User: The target is the anti-sigma factor antagonist from Sphaerisporangium.

Target sequence: MVYPARETGLEIQQRHVGACTVVEIAGELDMYAVPRLRATLDLALKARRPPCLVLDLGRAAFCDSLGLGLLVSTLNRVREAGGRLALVVGPGMISRLLAITNLDHHFETYATCEEAVAVVEAA

Starting nanobody, numbered sequentially: EVQLVESGGGVVQPGRSLRLSCAASGFKVSYYDMHWVRQAPGKGLEWIGNIAYFGKEGYNPSLKSLVTISRDDSTNTLYLQMNSLRAEDTAIYYCAKEDLYVFDGIIYVYLDYWGKGTLVTVSS

Here is the predicted structure of the unmutated complex.
Amino acid sequence: MVYPARETGLEIQQRHVGACTVVEIAGELDMYAVPRLRATLDLALKARRPPCLVLDLGRAAFCDSLGLGLLVSTLNRVREAGGRLALVVGPGMISRLLAITNLDHHFETYATCEEAVAVVEAA
Amino acid sequence: EVQLVESGGGVVQPGRSLRLSCAASGFKVSYYDMHWVRQAPGKGLEWIGNIAYFGKEGYNPSLKSLVTISRDDSTNTLYLQMNSLRAEDTAIYYCAKEDLYVFDGIIYVYLDYWGKGTLVTVSS
């Protein structure tokens, strides 16, 4: 079995679907991931006006307080630019974390990327 | 300058309906989560509900069947529809803008701007 060079498991991929920028995150959204994800999001927010952003967390295994902080900061930046942010969250740790912290009411969430893109692109 | 101005209050009879307005300036209501809160005479603040920037509404469970929050982005105005008013609904009604703030990895939620309120008196 060939193991990836990044054994901490963080993967970030970005793609464009119509007017939407989709950022897919796999692995742990913690202090080690935050600087790299922030840099990706900075570019995504500058690329489109107003920003239409989907964060696909379906493959993210973990999110700590710094990861949540980045999600909140991103939400604020998107809103203040007149844009829209949706999260793709499956059943699991991240959906429970959003519910426990009462952040699930602040984020627009969907089970699949297709659902999220359809709504955010229409906005 | 951020301002919120509530209107539409007054004296109404029990069982009637009333729609309150909140005119916002200095920011766009569609960019922020917006809230309605009330304070009955001699009581603490009671959260009524909110509307998220993307349009989803949330309500205090005890008031859910009696109130509806809506927003008109073209006029930058928030609304509170109240039905089947009772004497216990007598209160000053405020609209408020939410701030969602991150400091040192900690997330804070608070209402940073409030209107002066509009008085609703439910009386026969």

Every structure and binding outcome here comes from computation rather than measurement.

The first mutant is G58R, at a CDR2 glycine with no steady hold on the target. Is it predicted to weaken or strengthen binding?

Expert: It strengthens predicted binding. R58 rests against target H105, so the long side chain probably adds contact that glycine cannot reach. This mutant becomes the current lead.

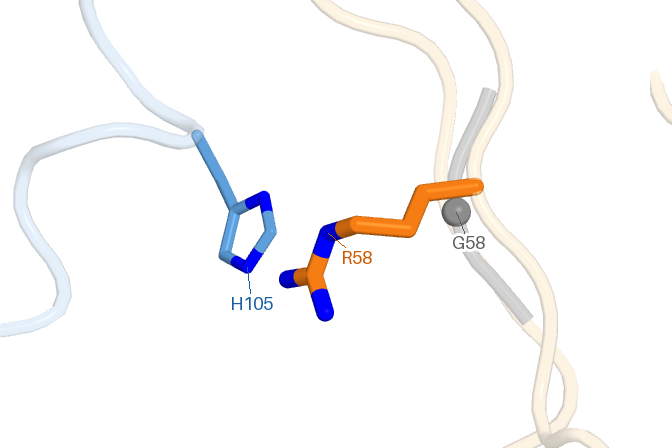
G58R beside target H105, with the old residue in gray, the new one in orange and target residues in blue. Throughout, dashed lines are the polar contacts of just the one model drawn; the description keeps to bonds found in a majority of the models.

User: Y31S replaces a CDR1 tyrosine lying against target E80 and G82. True or false: the binder is no longer expected to bind as well as the current lead.

Expert: False; predicted binding is about the same. S31 hydrogen-bonds to the backbone of target R79, which may make up for the lost ring packing. The current lead keeps Y31.

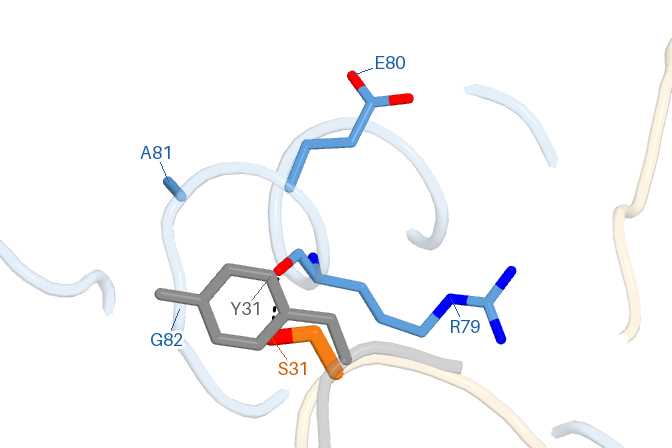
Y31S with target R79, E80, A81 and G82.

User: R58G/V109N removes the arginine touching target H105 and replaces a CDR3 valine touching target H106. Assuming it were built, would it beat the current lead at binding?

Expert: Probably not; it is predicted to fall short. G58 loses the contact with target H105. Around target H106, binder N109 and D33 form hydrogen bonds and binder E98 gains packing, but these apparently do not compensate. Undoing G58R could explain the decline by itself, so the effect of V109N is unclear.

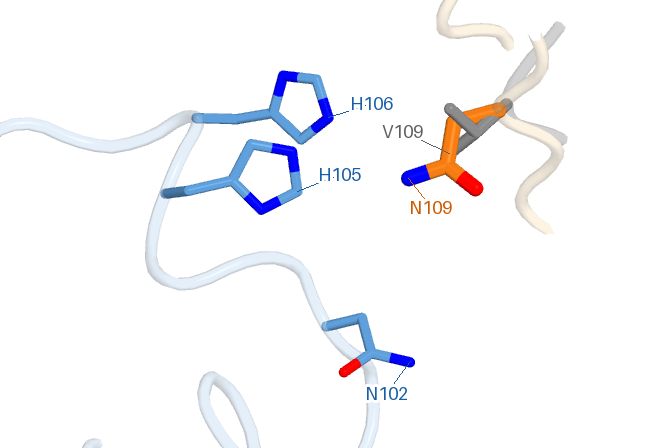
V109N with target N102, H105 and H106.

User: Y101P replaces a CDR3 tyrosine that only grazes target V72 and N76. How does it affect the thermodynamic favorability of binding?

Expert: Predicted favorability goes up, and Y101P joins the current lead. P101 has no steady target contact itself. Elsewhere, binder Y31 gains packing against target R79, and binder Y32 both touches and hydrogen-bonds to target E80, while binder V109 loses contact with target H106. Proline restricts the backbone, so it may shape CDR3 in a way that lets CDR1 settle closer.

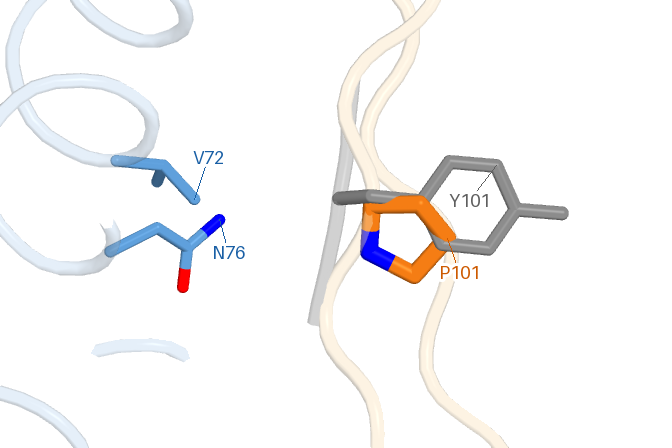
Y101P with target V72 and N76.

User: V102T changes a CDR3 valine that sits against G69 and V72 on a target helix. Does it weaken or strengthen binding?

Expert: It greatly weakens predicted binding. T102 keeps target V72 but loses G69, and the hydrogen bond from binder Y32 to target E80 disappears. Threonine is about the size of valine but swaps a methyl for a hydroxyl, which is probably costly to bury against this nonpolar patch.

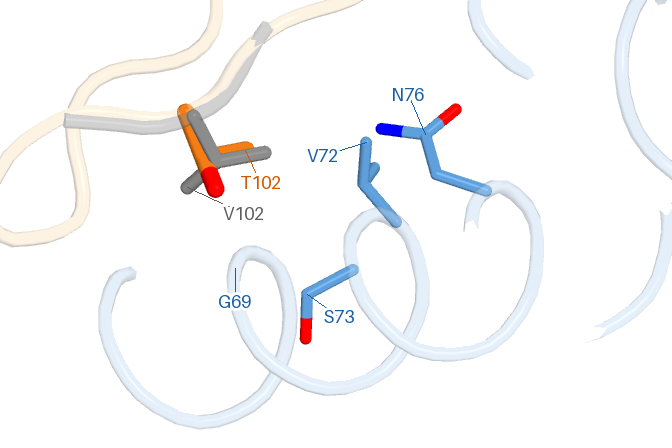
V102T with target G69, V72, S73 and N76.

User: Next is Y53V/L100V. In CDR2, Y53 touches target L75 and R79 and hydrogen-bonds to the backbone of target L85. In CDR3, L100 touches target V72 and H106, and its backbone bonds to target N76. True or false: this mutant is expected to bind less well than the current lead.

Expert: True; it is predicted to bind far less well. It has no reliable modelled position on the target, so new contacts cannot be read. Valine is shorter than either residue and lacks tyrosine's hydroxyl, so both sites could suffer, but their shares cannot be separated.

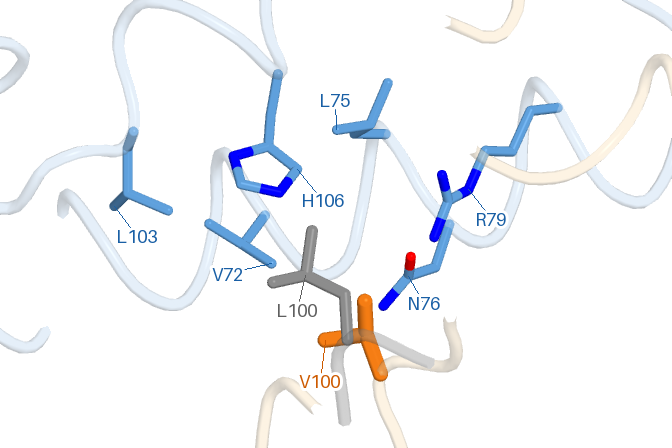
L100V, overlaid on the current lead's pose, with target V72, L75, N76, R79, L103 and H106.

User: E57T changes a CDR2 glutamate that makes no consistent target contact. If built, would it bind better than the current lead?

Expert: Probably not; the two are predicted to be about even. T57 also stays clear of the target, suggesting that this side chain matters little despite being next to binder R58. E57 stays.

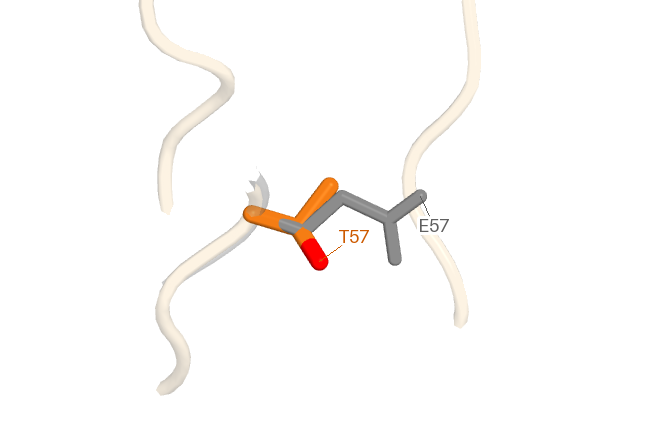
E57T, with no target residue near enough to draw.

User: F103E puts a charge in place of a CDR3 phenylalanine that has no steady target contact. What happens to the favorability of binding?

Expert: In the prediction it is essentially unaffected. E103 does not engage the target either, which probably explains why such different side chains are interchangeable. The current lead is unchanged.

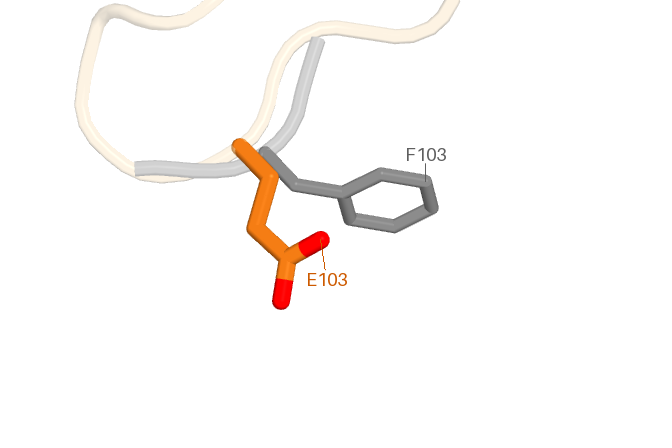
F103E, with no target residue within drawing range.

User: D33E lengthens the CDR1 aspartate that forms a salt bridge with target R79. Does binding get weaker or stronger?

Expert: Much weaker, by prediction, and the binder can no longer be placed with confidence. Glutamate keeps the negative charge, so the likely problem is geometry: one extra methylene may push the carboxylate beyond where it pairs well with the arginine.

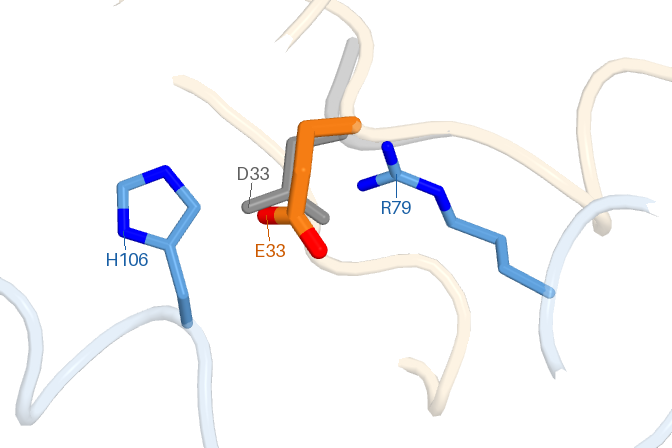
D33E with target R79 and H106.

User: Y53P/R58T replaces the tyrosine contacting target L75, R79 and L85, along with the arginine against target H105. True or false: predicted binding no longer matches the current lead's.

Expert: True; predicted binding is far poorer, with no dependable pose. Proline cannot supply the tyrosine's aromatic ring or hydroxyl and may distort CDR2, while threonine may be too short to reach target H105. Either or both could be responsible.

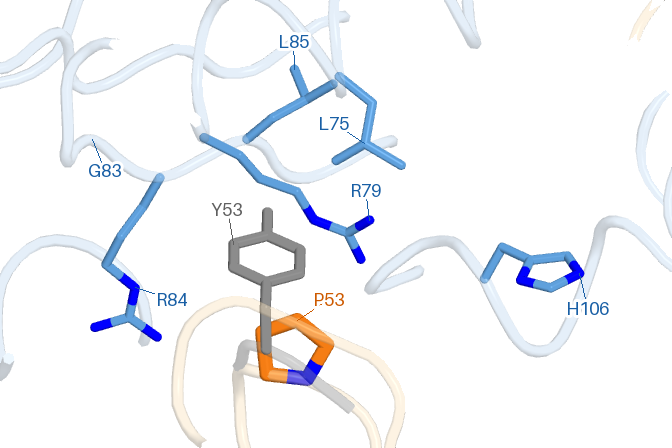
Y53P with target L75, R79, G83, R84, L85 and H106.

User: E98N changes the CDR3 glutamate that hydrogen-bonds to target H106. Supposing it were made, would it outdo the current lead?

Expert: Probably not; it is predicted to fall far short, and its placement on the target is uncertain. Asparagine can form hydrogen bonds, but it is shorter and neutral, suggesting that this site needs glutamate's reach, its charge or both.

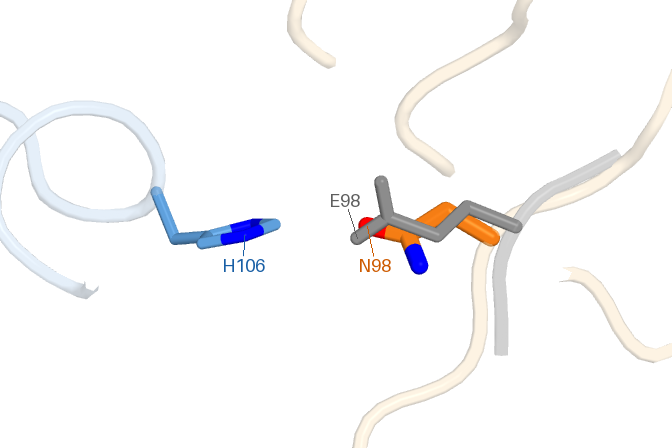
E98N with target H106.

User: Y31L replaces the tyrosine that now lies across target R79, E80 and G82. How does the thermodynamic favorability of binding respond?

Expert: Computed favorability goes down. L31 only brushes those three residues, and binder Y32 loses its packing and hydrogen bond with target E80. Leucine seems to offer neither tyrosine's broad ring nor the compensating hydrogen bond that serine makes in the earlier mutant.

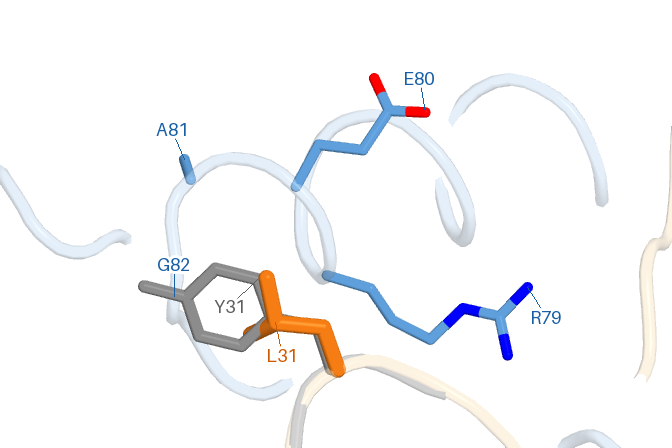
Y31L with target R79, E80, A81 and G82.

User: Y31S/D33P changes that same tyrosine and the aspartate paired with target R79. Does the combination weaken or strengthen binding?

Expert: It sharply weakens modelled binding. S31 again bonds to the backbone of target R79, but P33 hardly reaches target R79 or H106, and the salt bridge is gone. Binder Y32 also lets go of target E80, and binder V102 of target G69. D33P is the likelier cause, since Y31S alone changes little, although that comparison lacks Y101P.

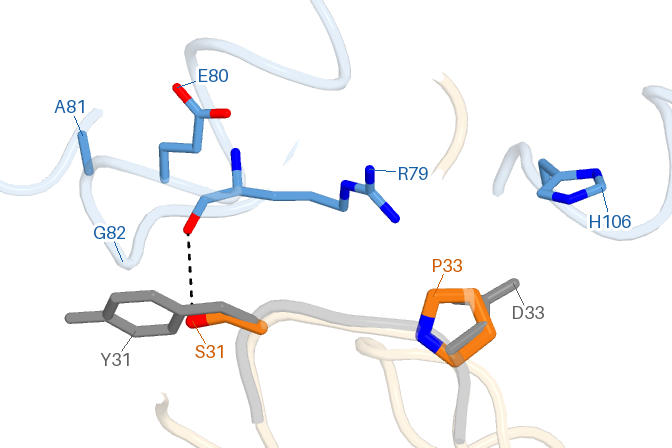
Y31S/D33P with target R79, E80, A81, G82 and H106.

User: D99A/F103E changes two CDR3 residues, neither in steady contact with the target. True or false: the mutant is expected to bind less well than the current lead.

Expert: False; it is predicted to bind better, and both substitutions enter the current lead. Neither A99 nor E103 engages the target, so contacts do not explain the gain. F103E alone is neutral in the same background, which points to D99A, either by itself or together with F103E.

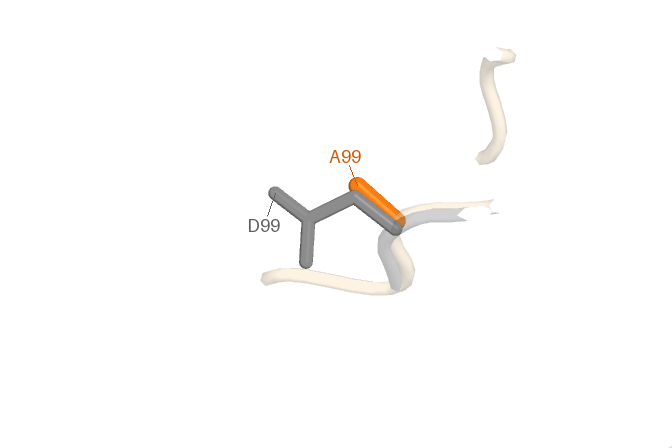
D99A, with no target residue close enough to show.

User: Y31L/Y53F replaces two tyrosines: Y31, against target R79, E80 and G82, and Y53, which touches target L75 and R79 and bonds to the L85 backbone. If built, would it beat the current lead?

Expert: Probably not; it is expected to bind far worse. F53 keeps the ring packing but has no hydroxyl for target L85. The L31 backbone bonds to target R79, and binder Y32 shifts from target E80 to R79. Binder F54 gains contact with target H106, while binder D33 loses its salt bridge. The missing hydroxyl may contribute to this rearrangement, but Y31L is already unfavorable alone, so Y53F cannot take all the blame.

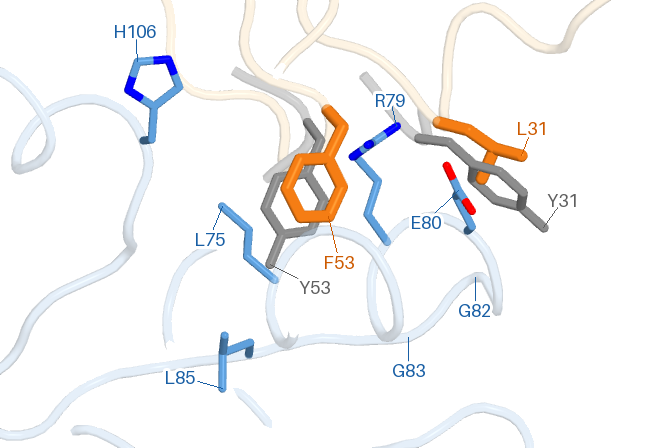
Y31L/Y53F with target L75, R79, E80, G82, G83, L85 and H106.

User: Y53E/R58Y changes the tyrosine at target L75, R79 and L85 and the arginine at target H105. How is the favorability of binding affected?

Expert: Predicted favorability drops steeply, and no trustworthy pose emerges. Glutamate would put a charge beside nonpolar target L75 and remove the ring, which is a plausible cause, but the contribution of R58Y is unknown.

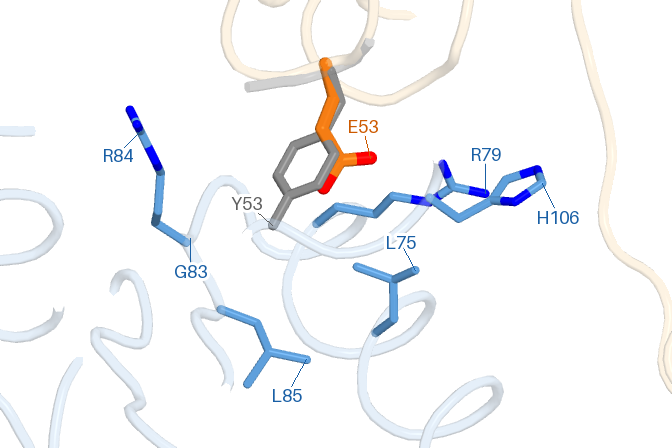
Y53E, overlaid on the current lead's pose, with target L75, R79, G83, R84, L85 and H106.

User: Which design ranks best overall?

Expert: The one carrying G58R/D99A/Y101P/F103E. It is predicted to bind far better than the starting nanobody, with a confidently modelled interface.

Its sequence: EVQLVESGGGVVQPGRSLRLSCAASGFKVSYYDMHWVRQAPGKGLEWIGNIAYFGKERYNPSLKSLVTISRDDSTNTLYLQMNSLRAEDTAIYYCAKEALPVEDGIIYVYLDYWGKGTLVTVSS

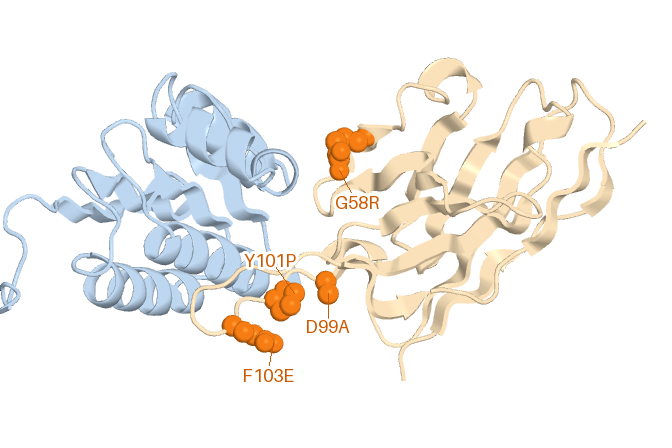
The final complex, with the target in pale blue, the binder in pale orange and side chains that differ from the start as orange spheres.

User: What does this target want from a binder?

Expert: The predictions favor nonpolar CDR3 side chains, L100, V102 and I107, gathered around V72 on the target helix. Beside them, they favor two precisely sized acids: binder D33 for target R79 and binder E98 for target H106, which binder V109 also touches.

In CDR2, they favor Y53, whose ring meets target L75 and R79 while its hydroxyl reaches the L85 backbone, and a long arginine at 58 for target H105. Binder F54 covers target R84, F107 and E108. In CDR1, Y31 and Y32 hold the region around target E80. Outside the direct contacts, the predictions favor binder P101 and the pairing of A99 with E103, while positions 57 and 103 tolerate the single substitutions tried.

They argue against a polar side chain at binder 102, a longer acid at 33, a shorter neutral residue at 98 and leucine at 31. Every mutant that replaces Y53 or L100 also ranks far lower, though each carries two substitutions, so keeping both residues is the cautious choice.